# Nanobody design review: a YbjN domain-containing protein

The starting design was a nanobody (VHH) against a YbjN domain-containing protein from Catalimonadaceae. All structures and binding outcomes here are predictions, with no measured affinities behind them.

Target sequence: MDLLQFLQNLAEELEGSFSEYDEHTSVIVVPMKDGRFQSVQGKIHSLDDQDTKMITFTSKVCPYYHQMDLVDFMTENKKMIFSKFTVDNTFIKTEASVFLEFVSDHNKNFLKDMIHEVAEMADKWEHKLTGLDVF

Starting nanobody: QVQLVESGGGLVQAGGSLRLSCAASGSISSFNRIGWYRQAPGKQRELVAAIILGVITNYADSVKGRFTLSRDNAKNTVYLQMNSLKPEDTAVYYCNVLKDGDYWGQGTQVTVSS

The two are predicted to dock like this:
């Protein structure tokens, strides 16, 4: 089973959708609470002389600015099972990485739980930070 | 545990201005969200304005251009400057922070007469 067909099948099992942007980048859209959806990007990269490849799943939380205090995200990382909050120059994200050879039917249930956590924790904090449902 | 003390509410004629203050018992730079909500009689509590992660400021559409949220980190105080007040702005205004959960002040009444 090729990688793209596997990821598409996995997206369907998550009741979401799959899109390929280029040979290294795909997106899985995962349904969340209250009719919301969360996008999870999967990006393939090489570690060294191209013998070892990784896929990194990320989901955006909000824009990052260097003045932000990120301690609560670091604390939340202790509670997460498969993924962690990370930052780059642009966004706070949830993130998980695996070796590309790990992406197979043998590990399908683990991959589903991992991708779901990446989506769910990003959605939860994105929504929580807006403060629209605090009652 | 975060304690919040609001002040600055009152009665004002339409077109007038008020400035609300909220003093917090802790470093406001560490709060994930700090801002103001309001609740009019018979309505649900709604967001007015908030600072998210100390940087991103959001306003309700109904108050954009009229209200300005600001802060003084040294005094652990956030301010809501309310200009061009309308009768529909009449509500109890609550200070709110998100830290390990949501914390609320006691509320301050704002009444705008026509």
């Amino acid at each position: 089973m090729d990688l793209l067909q596997f990821l598409q099948n996995l997206a369907e099992e998550l009741e979401g959708s799959f899109s390929e942007y280029d040979e290294h980048t795909s997106v899985i859209v995962v349904p969340m609470k209250d009719g919301r959806f969360q996008s999870v990007q999967g990006k393939i990269h090489s570690l060294d002389d191209q013998d070892t490849k990784m896929i990194t799943f990320t989901s955006k939380v909000c824009p990052y600015y260097h003045q932000m205090d990120l301690v609560d995200f670091m604390t939340e990382n202790k509670k997460m099972i498969f993924s962690k909050f990370t930052v780059d120059n642009t966004f706070i994200k949830t993130e998980a990485s695996v070796f590309l050879e790990f992406v197979s039917d043998h590990n399908k249930n683990f991959l589903k739980d991992m991708i779901h956590e990446v989506a769910e924790m990003a959605d939860k904090w994105e929504h929580k930070l807006t403060g629209l449902d605090v009652f | 545990q975060v304690q919040l003390v609001e002040s600055g509410g009152g009665l004002v004629q339409a077109g007038g201005s008020l400035r609300l203050s909220c003093a917090a018992s802790g470093s406001i730079s560490s709060f994930n969200r700090i801002g103001w909500y309001r609740q009019a009689p018979g309505k649900q509590r709604e967001l007015v304005a908030a600072i998210i992660l100390g940087v991103i400021t959001n306003y309700a559409d109904s108050v954009k251009g009229r209200f300005t949220l600001s802060r003084d980190n040294a005094k652990n105080t956030v301010y809501l400057q309310m200009n061009s007040l309308k009768p529909e702005d009449t509500a109890v205004y609550y200070c709110n922070v998100l830290k390990d959960g949501d914390y609320w002040g006691q509320g301050t009444q704002v009444t705008v007469s026509s």

Numbering is sequential along each chain, and residues belong to the nanobody unless marked as the target's.

CDR2 rested on a largely hydrophobic patch around target Tyr65, Met68, Phe73 and Leu129. In CDR1, Asn32 hydrogen-bonded to target Asp72, and Arg33 to the backbone of target Lys128. CDR3 and framework residues Tyr37, Arg45 and Trp104 met the target's C-terminal stretch.

## The CDR loops and the hydrophobic patch

Round 1 combined Ser29 to Thr in CDR1 with Asp100 to Gly and Asp102 to Glu in CDR3, and predicted binding was weaker. Ser29 had grazed target Asp69, Asp100 had no stable partner, and Asp102 had leaned on target Val134. The variant could not be placed reliably, and those sparse contacts did not explain why.

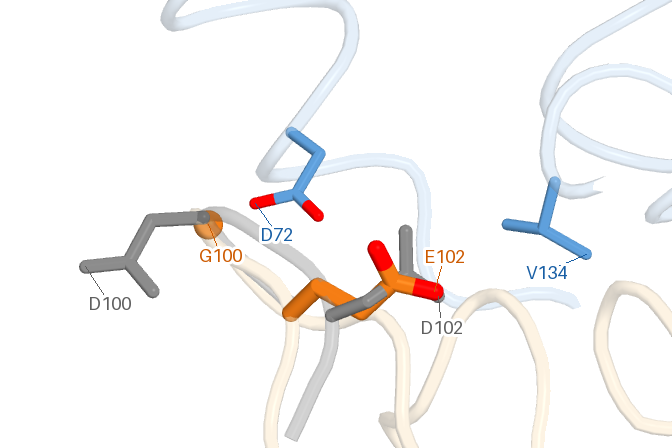
Asp102 to Glu and Asp100 to Gly near target Asp72 and Val134, with old side chains gray, new ones orange and target residues blue. The close-ups each come from a single predicted structure, whose polar contacts are dashed; the text goes by what most predictions agree on, which may be fewer bonds.

Round 2 made Asn32 to Asp, Ile56 to Lys and Leu98 to Phe, one in each CDR. Predicted binding was much weaker, with no dependable pose. Asp32 may have been repelled by target Asp72, while Lys56 put charge where isoleucine had covered target Tyr65 and Met68. Phe98 added bulk at a contact with target Lys128. Any of these could have contributed.

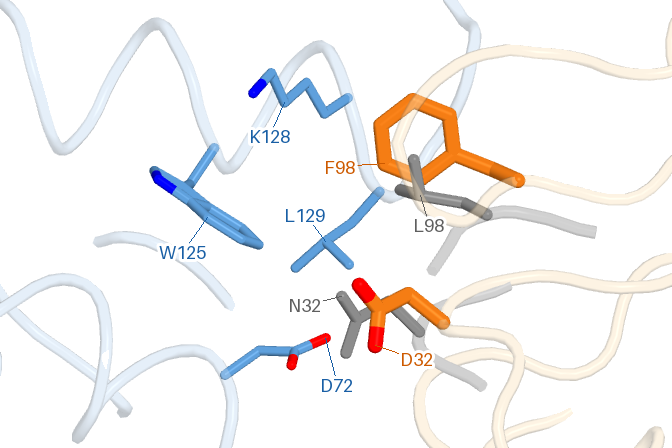
Asn32 to Asp and Leu98 to Phe, with target Asp72, Trp125, Lys128 and Leu129.

In round 3, Leu53 to Tyr in CDR2 gave much weaker predicted binding. Leucine had nestled against target Met68, Phe73 and Leu129. Tyrosine left the pose uncertain, perhaps because its rigid ring and hydroxyl did not fit there.

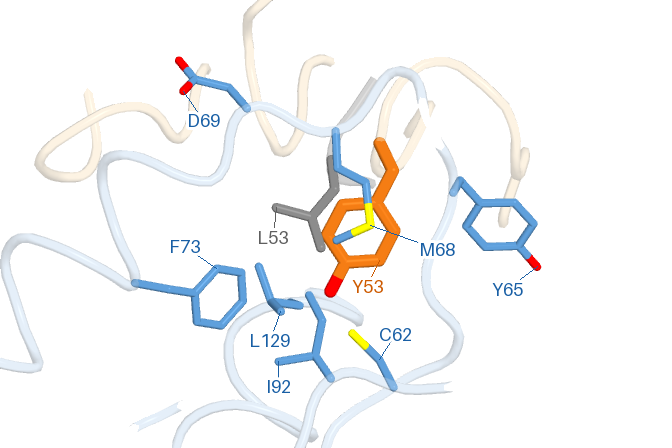
Leu53 to Tyr amid target Tyr65, Met68, Phe73 and Leu129.

Round 4 tried Leu53 to Arg, and predicted binding was again far weaker. No reliable pose emerged, plausibly because a long, charged side chain is costly to bury among nonpolar ones.

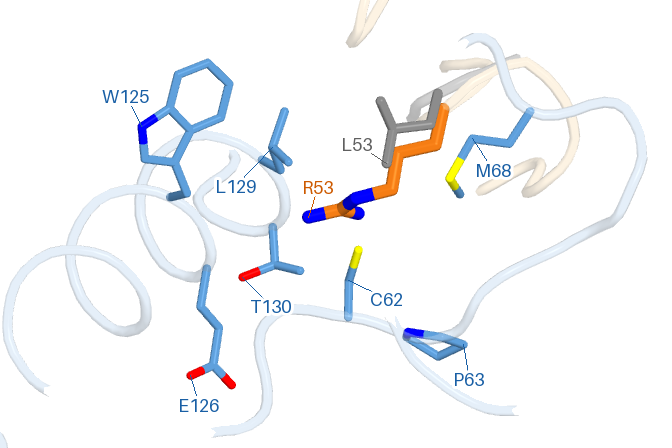
Leu53 to Arg near target Met68, Trp125 and Leu129.

Round 5 joined Ser30 to Asn in CDR1, Val55 to Leu in CDR2 and Leu98 to Arg, and predicted binding weakened sharply. Ser30 had brushed target Asp69 and Asp72, while Val55 had lain against target Tyr65, Gln67 and Met68. Crowding there, or repulsion between Arg98 and target Lys128, might explain why the complex became uncertain.

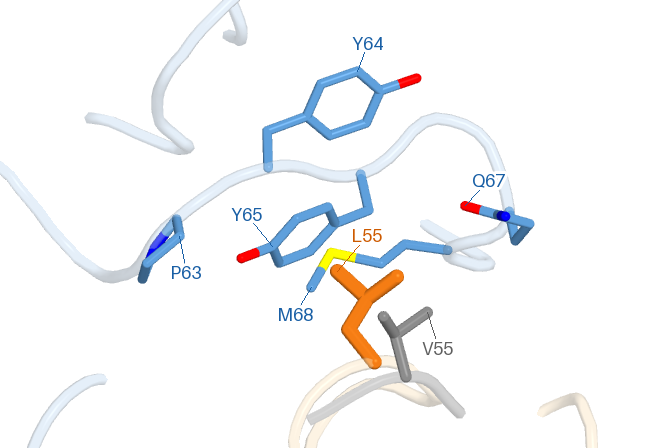
Val55 to Leu, overlaid on the earlier pose, with target Tyr65, Gln67 and Met68.

Ser30 to Tyr and Lys99 to Asn in CDR3, paired in round 6, made predicted binding much weaker. Both original residues had only skimmed the area around target Asp72, so their contacts said little about why no convincing pose was found.

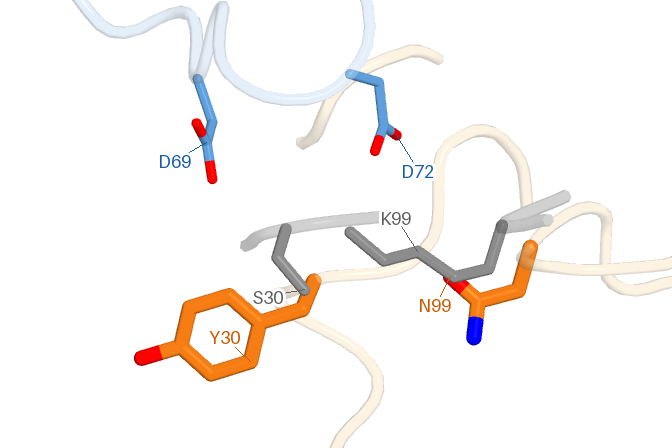
Ser30 to Tyr and Lys99 to Asn beside target Asp69 and Asp72.

## The target aspartates and neighboring contacts

Round 7 brought together Asn32 to Leu, Lys99 to Thr and Asp100 to Gly. Predicted binding was stronger, and this became the running best. Leu32 gave up the hydrogen bond to target Asp72 but still touched it, and reached target Met68, Phe73 and Leu129. Thr99 hydrogen-bonded to target Asp69, and the Gly100 backbone to target Asp72.

The pose shifted as well. Leu53 left target Met68 and Phe73 and gained target Cys62, while Val55 lost target Gln67. Ile52 reached target Thr130, and Ser30 formed a backbone hydrogen bond with target Asp69. Better hydrophobic coverage and one less acid near the aspartates may both have helped, but no edit was isolated, and Gly100 had also appeared in round 1.

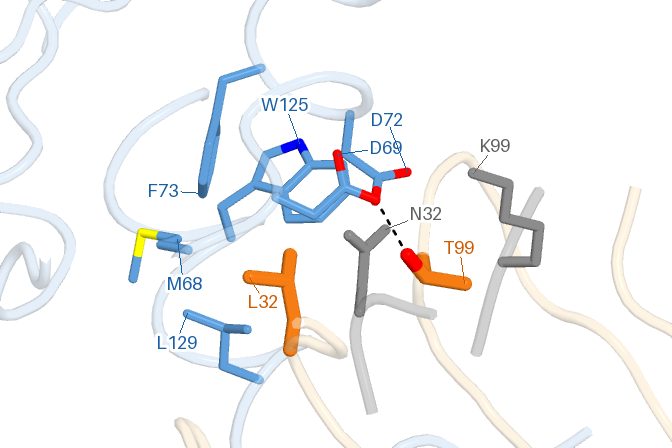
Asn32 to Leu and Lys99 to Thr with target Met68, Asp69, Asp72, Phe73 and Leu129.

Round 8 paired Leu53 to Phe with Gly101 to Gln in CDR3, leaving predicted binding far weaker than for the running best. Leu53 had sat against target Cys62, Tyr65 and Leu129, and the Gly101 backbone had bonded to target Asp72. Added bulk at either site could account for the unsettled pose.

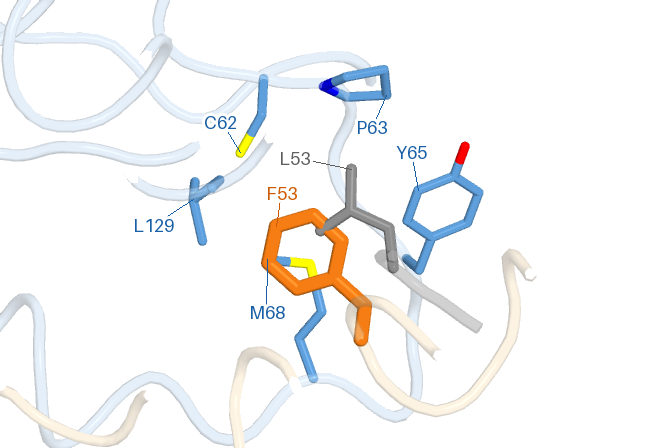
Leu53 to Phe near target Cys62, Tyr65 and Leu129.

With Asn58 to Leu in CDR2, round 9 produced much weaker predicted binding and no trustworthy placement. Asparagine had hydrogen-bonded to the backbone of target Thr130. Leucine's side chain cannot do that, which suggested that this polar contact mattered.

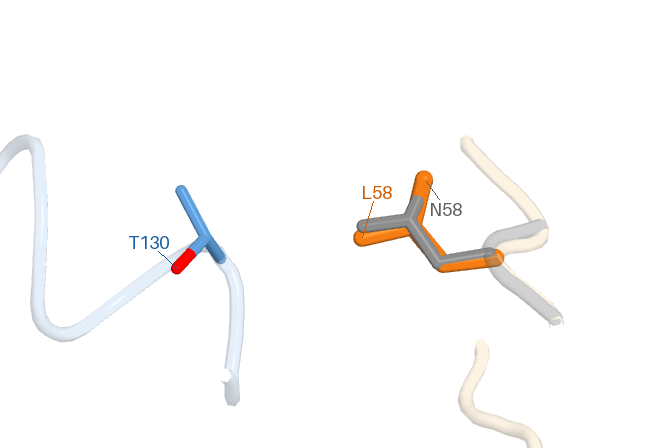
Asn58 to Leu, overlaid on the earlier pose, beside target Thr130.

Round 10 made Ser30 to Thr, Leu98 to Trp and Gly100 to Asp. Predicted binding was far weaker, and the pose was unresolved. Thr30 added branching at the backbone bond to target Asp69, Trp98 enlarged the residue touching target Lys128, and Asp100 returned an acid near target Asp72. Crowding and repulsion were both plausible.

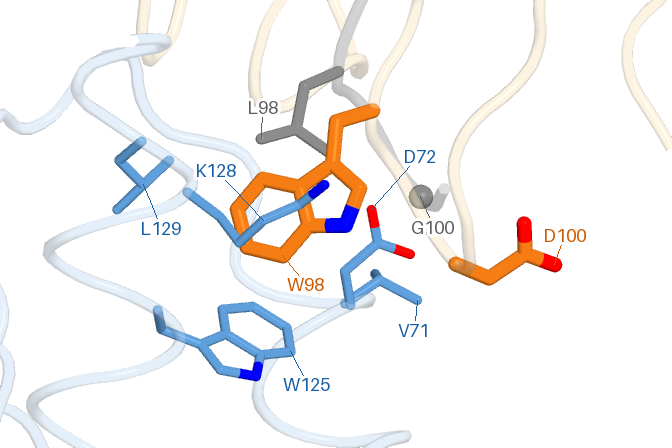
Leu98 to Trp and Gly100 to Asp with target Asp72, Trp125 and Lys128.

## CDR1 and the rim of the interface

In round 11, Ser30 to Arg with Asp102 to Glu gave stronger predicted binding and replaced the running best. Arg30 kept the backbone bond to target Asp69, lay against it and formed a salt bridge with it, and also hydrogen-bonded to the backbone of target Gln67. Glu102 only brushed target Lys128, losing the salt bridge Asp102 had made in the shifted pose. In the framework, Arg45 gained a backbone bond with target Phe135, and Leu47 met target Gly131. Arginine's reach and charge offered the likelier explanation, though it was not tested alone.

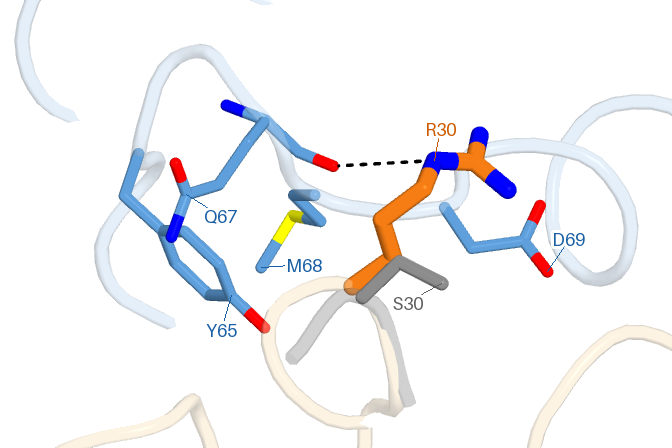
Ser30 to Arg with target Tyr65, Gln67, Met68 and Asp69.

Round 12, Arg33 to Asn with Gly54 to Ile in CDR2, weakened predicted binding greatly and left the placement in doubt. Arg33 had bonded to the backbone of target Lys128 and rested on target Gly131, a span asparagine may be too short to cover. Ile54 also added bulk where glycine had just grazed target Tyr65.

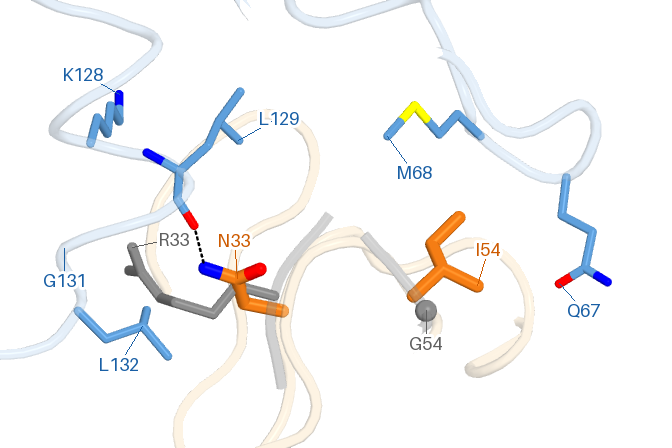
Arg33 to Asn and Gly54 to Ile with target Gln67, Met68, Lys128 and Gly131.

Round 13 combined Ser29 to Ile, Arg30 to Leu and Gly54 to Asp, and predicted binding was much weaker, without a clear pose. Leu30 could not reproduce arginine's salt bridge to target Asp69. That was a plausible cause, although the other edits altered light contacts around target Tyr65.

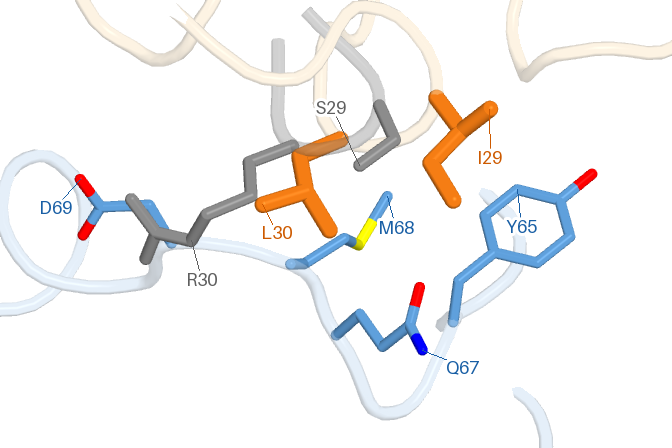
Arg30 to Leu and Ser29 to Ile near target Tyr65, Gln67 and Asp69.

For Ile34 to Met in CDR1, round 14, predicted binding was far weaker and the pose unreliable. Ile34 had no lasting target contact, so the interface offered no explanation. This position usually faces the nanobody core and may have supported the loop.

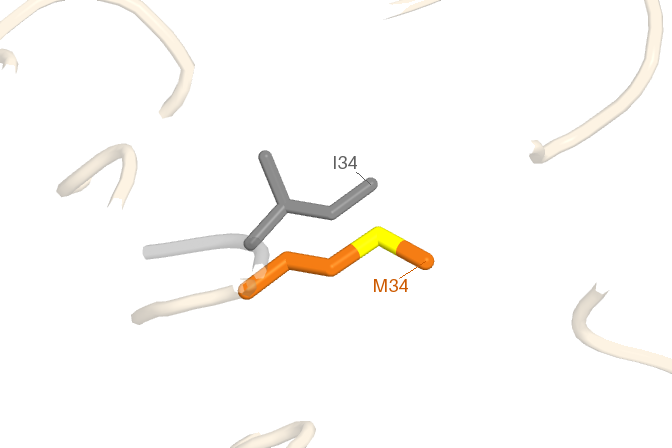
Ile34 to Met, with no target residue close enough to draw.

Gly101 to Leu, alone in round 15, also made predicted binding much weaker, with no settled pose. Glycine's small size and flexibility may have let its backbone reach target Asp72, a reading consistent with Gln101 in round 8.

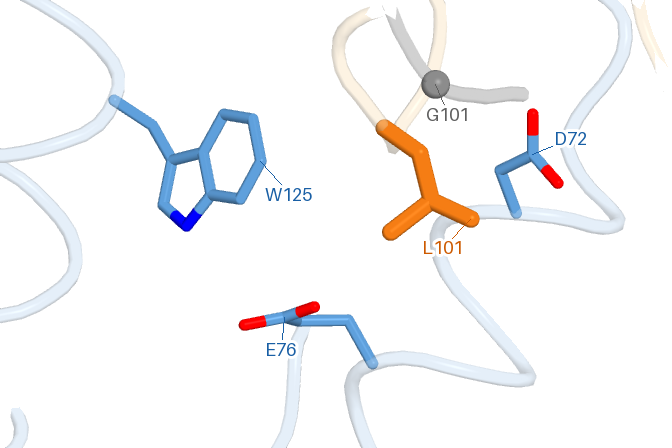
Gly101 to Leu near target Asp72, Glu76 and Trp125.

Round 16 made Ser29 to Leu and Phe31 to Leu in CDR1, plus Leu53 to Lys. Predicted binding was far weaker, and the variant found no dependable position. Ser29 had skimmed target Tyr65 and Gln67, and the Phe31 backbone had bonded to target Tyr65. Lys53 brought charge into the hydrophobic patch, echoing round 4, but the CDR1 edits could also have contributed.

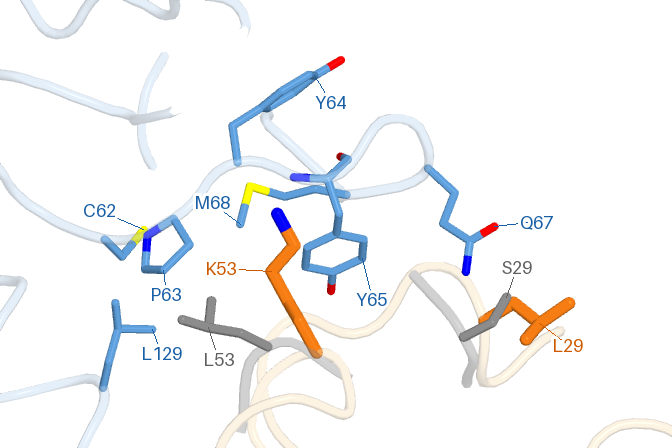
Leu53 to Lys and Ser29 to Leu, overlaid on the earlier pose, with target Cys62, Tyr65, Gln67 and Leu129.

Round 17 tested Ile56 to Ser, which strengthened predicted binding and became the running best. Ile56 had by then lost its original target contacts, and serine made no stable ones either. The contacts did not explain the gain, though removing an exposed hydrophobic side chain may have helped.

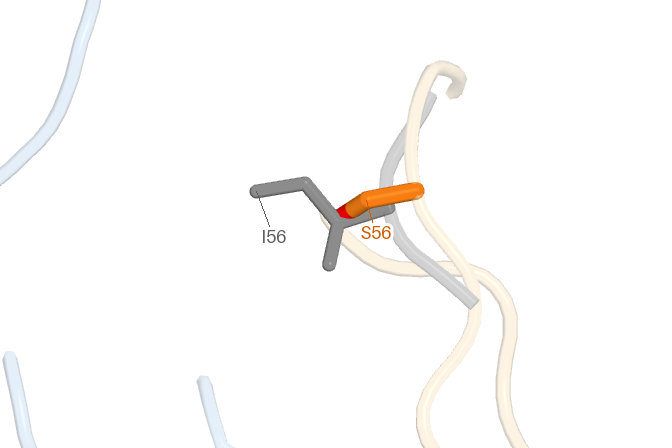
Ile56 to Ser, with no target residue close enough to draw.

## The complete interface

The round 17 design was the best overall, with a confidently modelled interface and far stronger predicted binding than the start. It carried Ser30 to Arg, Asn32 to Leu, Ile56 to Ser, Lys99 to Thr, Asp100 to Gly and Asp102 to Glu.

Final nanobody: QVQLVESGGGLVQAGGSLRLSCAASGSISRFLRIGWYRQAPGKQRELVAAIILGVSTNYADSVKGRFTLSRDNAKNTVYLQMNSLKPEDTAVYYCNVLTGGEYWGQGTQVTVSS

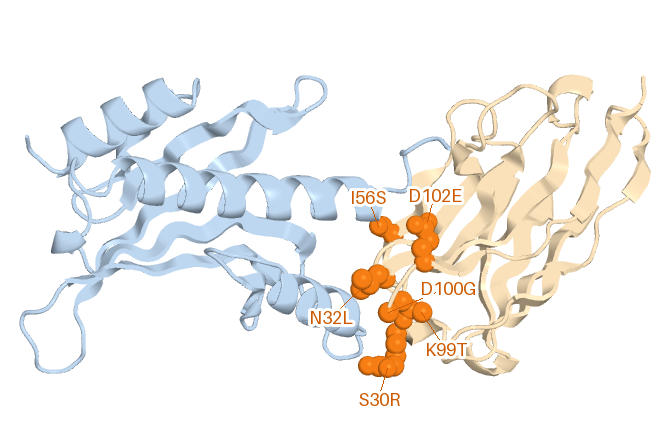
The final complex, with the target pale blue, the nanobody pale orange and the changed side chains as orange spheres.

## What the predictions favored

The predictions favored aliphatic side chains on the target's hydrophobic patch, with Leu32, Ile52 and Leu53 converging on target Leu129 and Val55 covering target Tyr65. The target's aspartates suited hydrogen-bond donors: Arg30 and Thr99 for target Asp69, and the backbones of Gly100 and Gly101 for target Asp72. Arg33, Asn58, Tyr37 and Arg45 bonded to the target's C-terminal backbone, with Leu98 and Trp104 adding nonpolar contact. Away from the target, position 56 did better with a small polar residue.

The clearest things to avoid, each tested alone, were Tyr or Arg at 53, Leu at 58 or 101, and Met at 34. Larger residues at 98, acids at 32 or 100, and replacements for Ser29, Arg33 or Gly54 were disfavored only in combinations, so those cautions were less certain.